Client: The target is the bacterial SCP orthologue domain-containing protein from Actinomycetaceae, possibly one domain of it, and the binder is a nanobody.
Target sequence: MPGTIESHQAMPLLARAAAGETLEADQARTAARFALRELAQRHPGRSVEVRVPFAGAVQILPGPSHRRGTPPNVVEMAIGVFVDLCVGRSTWDEAVAAGEVSASGVRASLSGLVPLYGDAILARWR
Starting nanobody, numbered sequentially along the chain: QVQLVESGGGSVQAGGSLRLSCAASGSISSILLVGWYRQAPGKQRELVAAITSEGNTYYADFVKGRFTISRDNAKNTVYLQMNSLKPEDTAVYYCKAKPPYDRDTLHRDIYWGQGTQVTVSS

Structure prediction before any mutation:
């Protein structure tokens, strides 16, 4: 959503990352945290947990949340892996094939949910 | 610093075979994943196949057993054997190299080749 303080801080960072620029650690955390919230806003629910250490975690996707006696569906990856997925530098299938994501549970997948930002959107923030 | 050069493209009749090569200059032993992508005119670039440094492979659903990716670390080269080619396989094929994410610099350089044309005529 344009006009938020968070979007004005994070979107230029995501655009720089998409162009291949190295972000400082605090900038990378800012970009990843914003993208995590965007992911949850686009796909609300509590059936899958997405964890990005040092940036945060969100719950996404509708469906049953049977937490009693069963482990949740969990996806976990490093900040750089998540940011690359969000801006399209890598695909979900590549990240899985490379062993860069930890996925536990039948529904633990971001297939079809990333990237969050296409080239046209990122270009406006460059 | 890695440069990728694709070769092996060309024109072939439907049902034919081609073998694409992606030769790397520089150290490919540190590359986590090498993938083949293709882009037909007016379409988005799509992943075809990928292979990791450990030899694990991925194939897009449309491949349906027709293509095989392989890696020769001694030659710094990744191959895509394409059999039973269809006119729908006509595209520019690109090689992509993805090194491990660098925890110290928080960065990953991604390398692309220049592409090699594959044309399949009926």
């Amino acid at each position: 959503m344009p006009g938020t303080i968070e979007s004005h801080q994070a979107m230029p960072l995501l655009a720089r990352a998409a162009a291949g620029e190295t972000l400082e650690a605090d900038q990378a955390r800012t970009a990843a945290r914003f993208a995590l919230r965007e992911l949850a806003q686009r796909h609300p629910g509590r059936s899958v947990e997405v964890r990005v250490p040092f940036a945060g975690a969100v719950q996404i996707l509708p469906g049953p949340s049977h937490r009693r006696g069963t482990p949740p569906n969990v996806v976990e990856m490093a900040i750089g892996v998540f940011v690359d997925l969000c801006v399209g530098r890598s695909t979900w299938d590549e990240a899985v094939a490379a062993g860069e994501v930890s996925a536990s549970g039948v529904r633990a997948s971001l297939s079809g949910l990333v990237p969050l930002y296409g080239d046209a959107i990122l270009a406006r923030w460059r | 610093q890695v440069q990728l050069v694709e070769s092996g493209g060309g024109s072939v009749q439907a049902g034919g075979s081609l073998r694409l090569s992606c030769a790397a200059s520089g150290s490919i032993s540190s590359i986590l994943l090498v993938g083949w992508y293709r882009q037909a005119p007016g379409k988005q670039r799509e992943l075809v196949a990928a292979i990791t440094s450990e030899g694990n492979t991925y194939y897009a659903d449309f491949v349906k057993g027709r293509f095989t990716i392989s890696r020769d670390n001694a030659k710094n080269t990744v191959y895509l054997q394409m059999n039973s080619l269809k006119p729908e396989d006509t595209a520019v094929y690109y090689c992509k190299a993805k090194p491990p994410y660098d925890r110290d610099t928080l960065h990953r350089d991604i390398y692309w080749g220049q592409g090699t044309q594959v044309t399949v005529s009926s």
Nothing here has been measured: every structure and every effect on binding comes from computation.

Client: The first step has two swaps in the binder's CDR3 loop: arginine in place of Lys98 and aspartate in place of Pro99. How does the pair fare?

Consultant: It ranks worse in the predictions, so the starting design remains the current lead. Lys98 hydrogen-bonds to the target's Ser90 and forms a salt bridge with its Glu100. Arg98 bridges both Glu94 and Glu100 of the target but gives up Ser90. Residue 99 has no steady target contact before or after. The contacts don't explain the result, and the two swaps can't be separated.

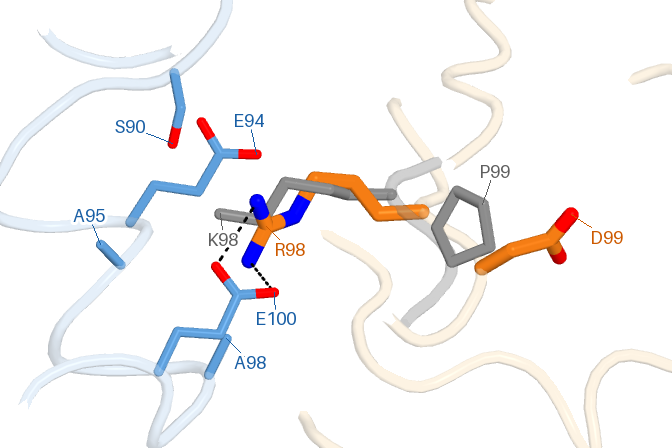
Close-up of arginine in place of Lys98 and aspartate in place of Pro99, old side chains gray, new ones orange, and target residues including Ser90, Glu94 and Glu100 blue. The close-ups each come from a single predicted structure, whose polar contacts are dashed; the discussion ignores those that don't recur across predictions.

Client: Next is CDR1, with phenylalanine in place of Leu32. Does a larger nonpolar side chain help there?

Consultant: No, this swap is predicted to be very harmful, and the current lead is unchanged. Leu32 lies against the target's Ala98 and Glu100, while Phe32 keeps only Ala98. The binder's Tyr37 also loses its packing against the target's Glu94, though Leu47 gains contact with Asp93 and Glu94. The bulk of the aromatic ring probably suits this spot poorly.

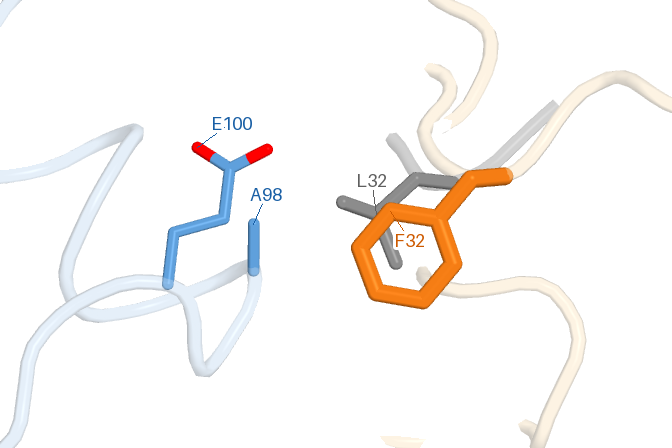
Close-up of phenylalanine in place of Leu32, with the target's Ala98 and Glu100.

Client: What if the neighboring CDR1 residue shrinks, with valine in place of Leu33, alongside serine in place of Tyr58 in CDR2?

Consultant: The calculation strongly disfavors the pair, and neither swap is kept. In the current lead, Leu33 rests on the target's Ala97 and Ala98, while Tyr58 hydrogen-bonds to Asp93 and covers Asp93 and Ala97. With both side chains cut down, the model no longer settles on a reliable placement, so there are no new contacts to read. Lost nonpolar surface may be the reason, but which swap matters more is open.

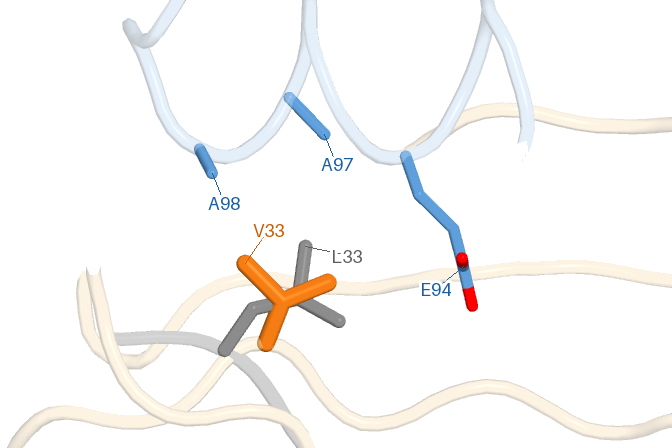
Close-up of valine in place of Leu33, with the target's Glu94, Ala97 and Ala98.

Client: Another pair: valine in place of Thr52 in CDR2, and glutamine in place of Lys98 in CDR3. The second gives up a positive charge facing the target's acidic residues. Is that a mistake?

Consultant: Not by these predictions: the pair is expected to enhance affinity, and both swaps go into the current lead. Thr52 only grazes the target's Ala97 and Ala98, whereas Val52 sits firmly against Ala98, a sensible match of nonpolar groups. Gln98 loses the salt bridge with Glu100 and the hydrogen bond to Ser90, keeping only light contacts around them. Elsewhere, the binder's Tyr101 gains a backbone hydrogen bond to the target's Glu100. The share owed to each swap is unknown.

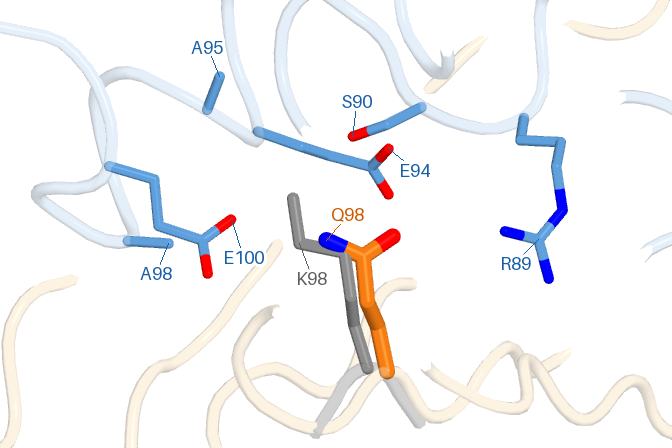
Close-up of glutamine in place of Lys98, with target residues including Arg89, Ser90, Glu94 and Glu100.

Client: From that new lead, the next step puts tryptophan in place of Asn56 in CDR2 and lysine in place of Pro100 in CDR3. Does either find something to hold?

Consultant: The step ranks worse in the calculation, and the current lead stays. Neither Asn56 nor Trp56 has a steady target contact. Pro100 brushes the target's Glu100, and Lys100 does no more, with no salt bridge despite its opposite charge. Tyr101 does gain a side-chain hydrogen bond to the backbone of the target's Gly80. These contacts leave the drop unexplained.

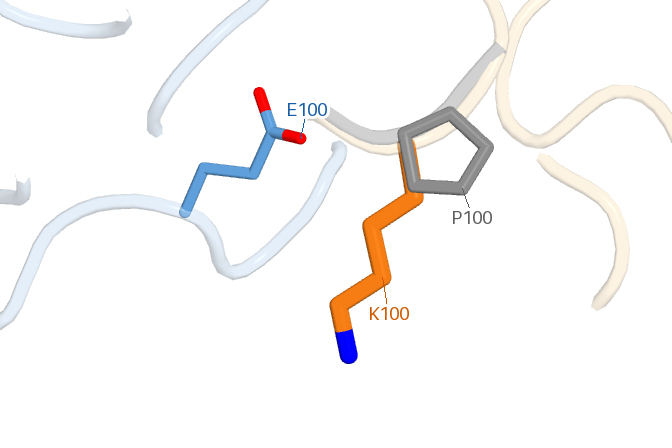
Close-up of lysine in place of Pro100, with the target's Glu100.

Client: Further along CDR3, a single swap: aspartate in place of Leu106. What happens?

Consultant: It is expected to reduce affinity sharply, so Leu106 stays. Leu106 lies against the target's Ala25, and Asp106 makes no steady contact at all. Putting a charge where a nonpolar side chain met an alanine is the likely cause. Because the swap is made alone, the result belongs to this position.

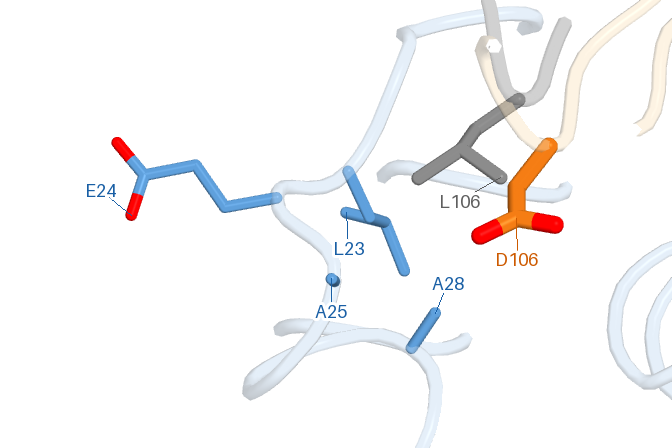
Close-up of aspartate in place of Leu106, with the target's Leu23, Glu24, Ala25 and Ala28.

Client: And a milder polar residue there? This step has threonine in place of Leu106 together with serine in place of Tyr101, also in CDR3.

Consultant: Together they rank far worse in the predictions, and the lead is unchanged. Tyr101 covers the target's Ala78, Gly80 and Val81; Ser101 reaches only Val81, though it hydrogen-bonds to that residue's backbone and keeps the backbone bond to Glu100. Thr106 leaves Ala25 but gains hydrogen bonds to the backbone of the target's Glu21 and Leu23. The new polar contacts apparently don't repay the lost nonpolar and aromatic surface, though the two swaps can't be told apart.

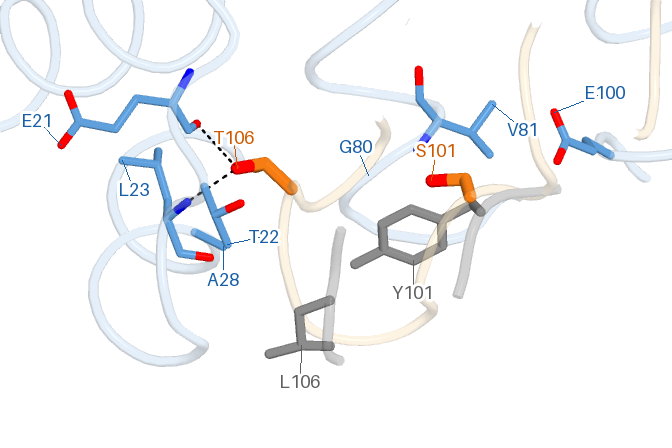
Close-up of threonine in place of Leu106 and serine in place of Tyr101, the old binder laid onto the new pose, with target residues including Glu21, Leu23, Gly80 and Val81.

Client: Position 101 comes up again, now with lysine in place of Tyr101, plus glycine in place of Leu32 in CDR1. Could lysine exploit the acidic surroundings?

Consultant: This pair is predicted to be very harmful, and neither swap is adopted. Lys101 has no steady contact with the target: the packing on Ala78, Gly80 and Val81 goes, and so does the backbone hydrogen bond to Glu100. Gly32 likewise loses Leu32's hold on the target's Ala98 and Glu100. Small gains by Leu33, Leu106 and His107 evidently don't compensate. Losing two side chains' worth of contact is a plausible cause, without a way to divide the blame.

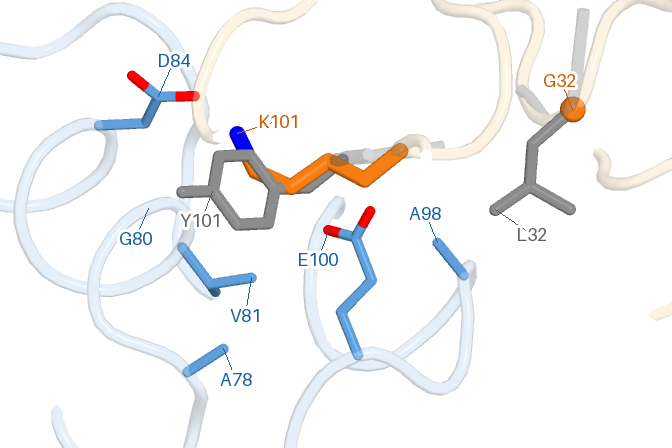
Close-up of lysine in place of Tyr101 and glycine in place of Leu32, with target residues including Ala78, Gly80, Val81, Ala98 and Glu100.

Client: Back to CDR2 for leucine in place of Asn56, on its own. Does it matter, given that this residue has no steady contact?

Consultant: It does in the calculation, which disfavors the swap, so Asn56 remains. Leu56 gains no steady contact either. Two neighbors slip: Tyr37 no longer packs against the target's Thr91, nor Val52 against Ala98. Whether those losses drive the result is unclear.

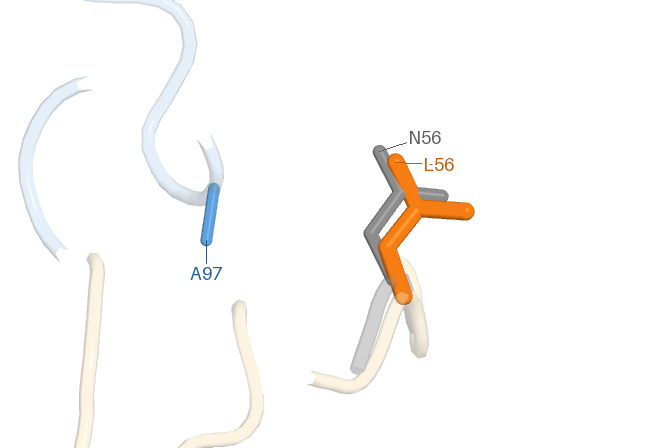
Close-up of leucine in place of Asn56, with the target's Ala97.

Client: Next, histidine in place of Tyr101 and tyrosine in place of Ile110, both in CDR3. One ring shrinks and another appears. How does that balance?

Consultant: Unfavorably: the pair ranks worse in the predictions, and the current lead holds. His101 only skims the target's Val81 and Glu100, a thin replacement for what Tyr101 covers. Tyr110 does well on paper, keeping Ile110's packing on the target's Arg89 and adding packing and a hydrogen bond to Asp84. The smaller, more polar ring at 101 may cost more than Tyr110 brings, but this step can't prove it.

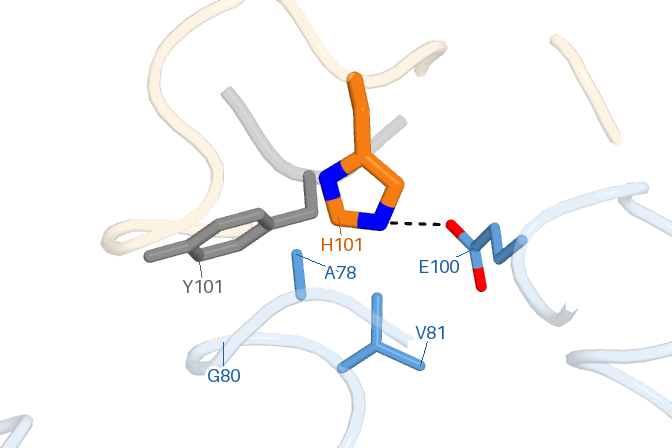
Close-up of histidine in place of Tyr101, with the target's Ala78, Gly80, Val81 and Glu100.

Client: What about two conservative swaps in CDR1, methionine in place of Leu32 and isoleucine in place of Leu33?

Consultant: Even these are predicted to be harmful as a pair, and both leucines stay. Met32 loses steady contact with the target's Ala98 and Glu100. Leu33, which in the current lead packs against the target's Glu94, gives way to an Ile33 that hardly meets it. Side-chain shape seems to count here as well as nonpolar character, though the step doesn't show at which position.

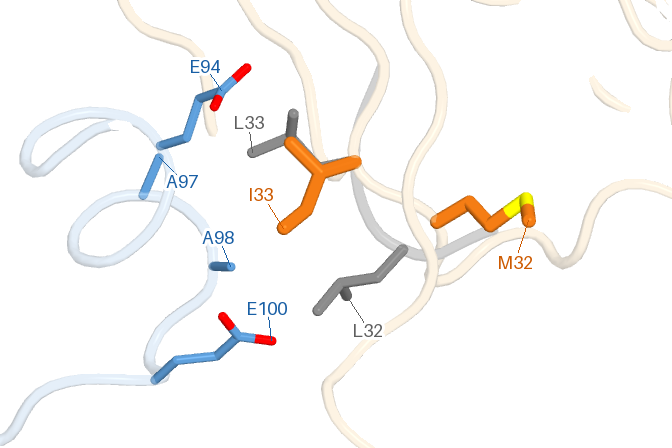
Close-up of isoleucine in place of Leu33 and methionine in place of Leu32, with the target's Glu94, Ala97, Ala98 and Glu100.

Client: Then position 33 alone, with phenylalanine in place of Leu33?

Consultant: It ranks far worse in the calculation, and Leu33 is retained. The model can't place this binder reliably, so there is no trustworthy contact to set against Leu33's packing on the target's Glu94. The larger ring is probably too bulky for the site.

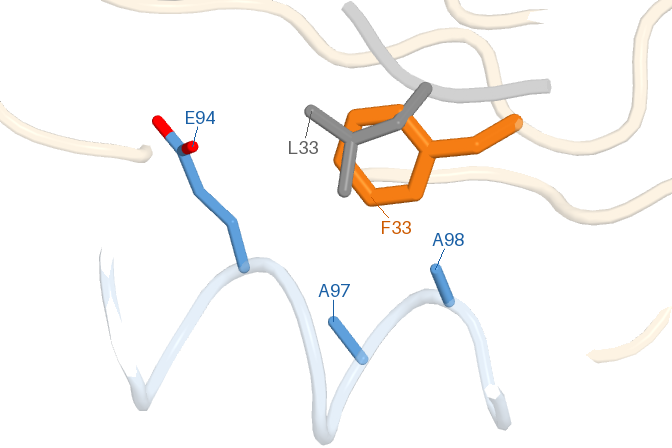
Close-up of phenylalanine in place of Leu33, with the target's Glu94, Ala97 and Ala98.

Client: With Glu94 so near, might a positive charge do better, as arginine in place of Leu33?

Consultant: No, this too is expected to reduce affinity by a wide margin, and the lead is unchanged. Again no dependable placement emerges, so a salt bridge with the target's Glu94 can't be claimed. A long, charged side chain is presumably a poor substitute for a compact nonpolar one here, whatever the attraction of opposite charges.

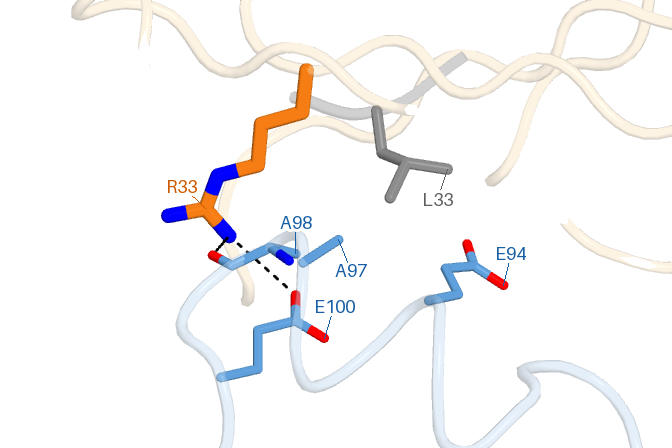
Close-up of arginine in place of Leu33, with the target's Glu94, Ala97, Ala98 and Glu100.

Client: Position 106 returns, with histidine in place of Leu106. Is a ring acceptable?

Consultant: The predictions disfavor it, though less severely than aspartate, and Leu106 stays. His106 still packs against the target's Ala25, so the contact itself survives. Its greater polarity may be the drawback beside an alanine.

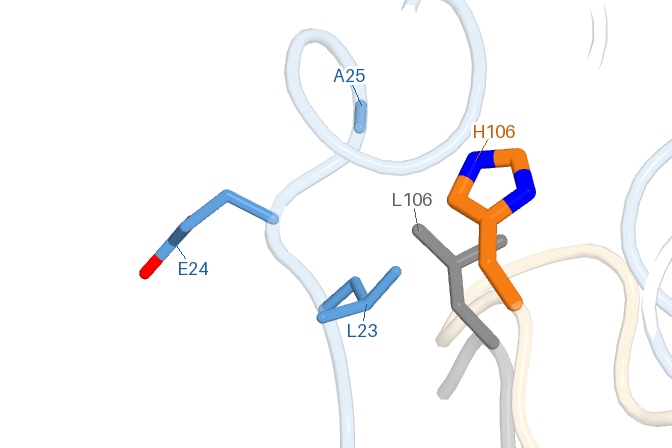
Close-up of histidine in place of Leu106, with the target's Leu23, Glu24 and Ala25.

Client: And asparagine in place of Leu32 in CDR1, as a single swap?

Consultant: This one ranks better in the calculation, and Asn32 joins the current lead. The contacts would suggest otherwise: Leu32 packs against the target's Ala98 and Glu100, while Asn32 only grazes Ala98. Tyr37 and Val52 also lose their packing on Thr91 and Ala98, the same losses seen with leucine at 56, so those can't decide a ranking by themselves. The gain is unexplained.

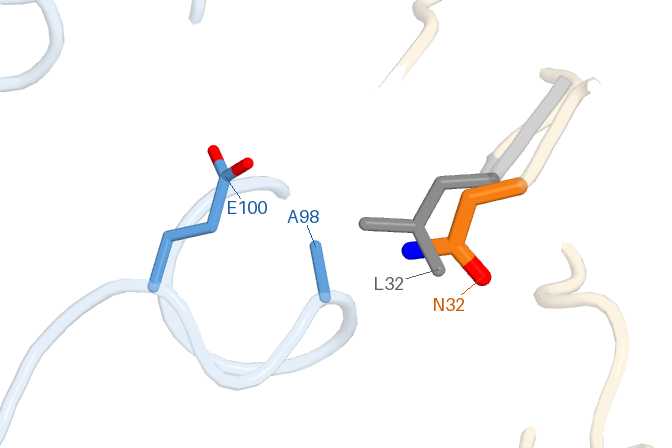
Close-up of asparagine in place of Leu32, with the target's Ala98 and Glu100.

Client: From this lead, leucine in place of Tyr58 in CDR2. Is the hydrogen bond to Asp93 needed?

Consultant: Seemingly not: the swap is predicted to be harmless, with a ranking about level, and the current lead keeps Tyr58. Leu58 still packs against the target's Asp93 but can't hydrogen-bond to it through its side chain. That bond probably contributes little to the predicted affinity.

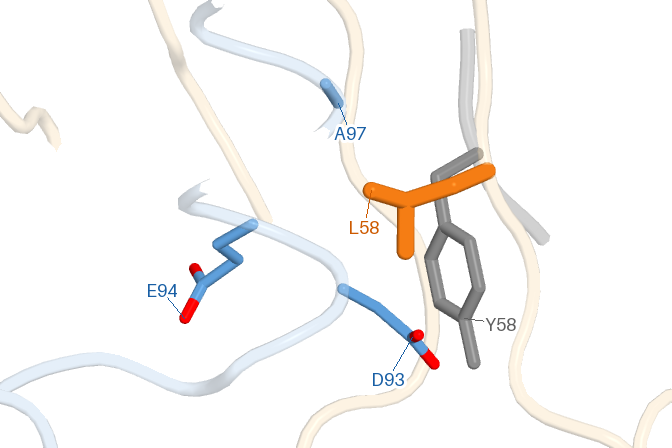
Close-up of leucine in place of Tyr58, with the target's Asp93, Glu94 and Ala97.

Client: A smaller residue at the same place, then: threonine in place of Tyr58, with glutamate in place of Pro99 in CDR3.

Consultant: The pair is predicted to be helpful, and both swaps enter the current lead. Thr58 drops the hydrogen bond yet packs against the target's Asp93 and Ala97, and Val52 recovers its contact with Ala98. Glu99 has no steady contact, where Pro99 had a faint one with Glu100. A compact side chain at 58 may fit well, but the step doesn't isolate it from Glu99.

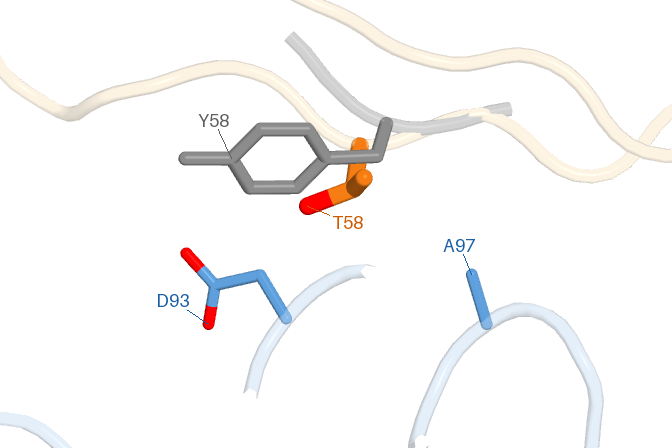
Close-up of threonine in place of Tyr58, with the target's Asp93 and Ala97.

Client: Now tyrosine in place of Thr58, restoring the original residue, and phenylalanine in place of Gln98.

Consultant: The calculation rates this pair far worse, so Thr58 and Gln98 remain. Tyr58 regains its hydrogen bond to the target's Asp93 and still packs on Ala97. Phe98 packs against Ser90 and Glu94 but loses the hydrogen bond that Gln98 makes to Ser90. Tyr101's backbone bond to Glu100 also disappears. A nonpolar ring among polar and charged target residues is a likely weakness, though the swaps come together.

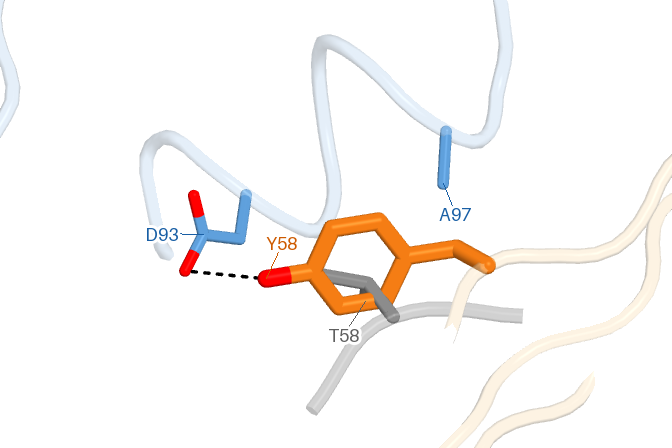
Close-up of tyrosine in place of Thr58, with the target's Asp93 and Ala97.

Client: Which design is the overall best, then?

Consultant: The current lead, carrying Asn32, Val52, Thr58, Gln98 and Glu99. It ranks far better than the starting design in the predictions, and its modelled interface is confident.
Best design: QVQLVESGGGSVQAGGSLRLSCAASGSISSINLVGWYRQAPGKQRELVAAIVSEGNTTYADFVKGRFTISRDNAKNTVYLQMNSLKPEDTAVYYCKAQEPYDRDTLHRDIYWGQGTQVTVSS

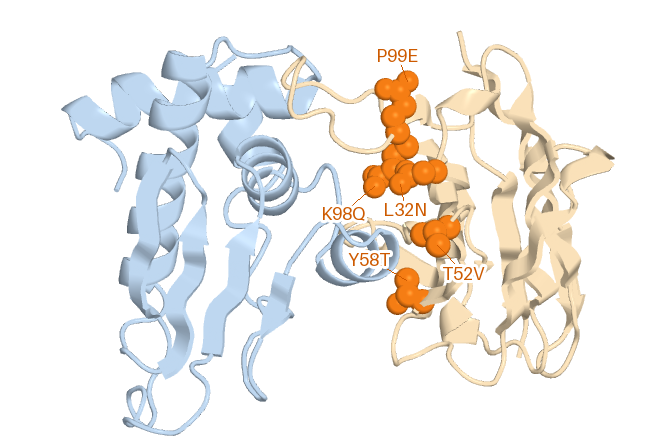
The whole final complex, target pale blue and binder pale orange, with the side chains that differ from the start, at positions 32, 52, 58, 98 and 99, as orange spheres.

Client: What does this target want from a binder?

Consultant: The predictions favor nonpolar side chains against its alanines, and polar or positive ones near its acidic residues. Leu106, beside Ala25, is best left as leucine: aspartate and histidine each rank worse alone. Leu33, by Glu94, should also stay, since phenylalanine and arginine fail badly alone, and valine and isoleucine do poorly in pairs. Tyr101 appears to need its broad aromatic surface over Ala78, Gly80 and Val81; serine, lysine and histidine all rank worse there, though always with a partner swap.

At 32, asparagine is favored and phenylalanine strongly disfavored. Val52 suits Ala97 and Ala98, and uncharged, polar Gln98 suits Ser90, but those two arrive together. Position 58 is more forgiving: leucine is neutral, and threonine belongs to a favored pair, though serine belongs to a poor one. Asn56 is better left alone, even without a steady contact.

The charged anchors are never swapped, so their worth is inferred: Lys96 with Glu94, and Arg108 with Asp84 and Glu100. The things to avoid are a charge at 106, bulk at 32 or 33, and the assumption that one more salt bridge or hydrogen bond must improve predicted binding.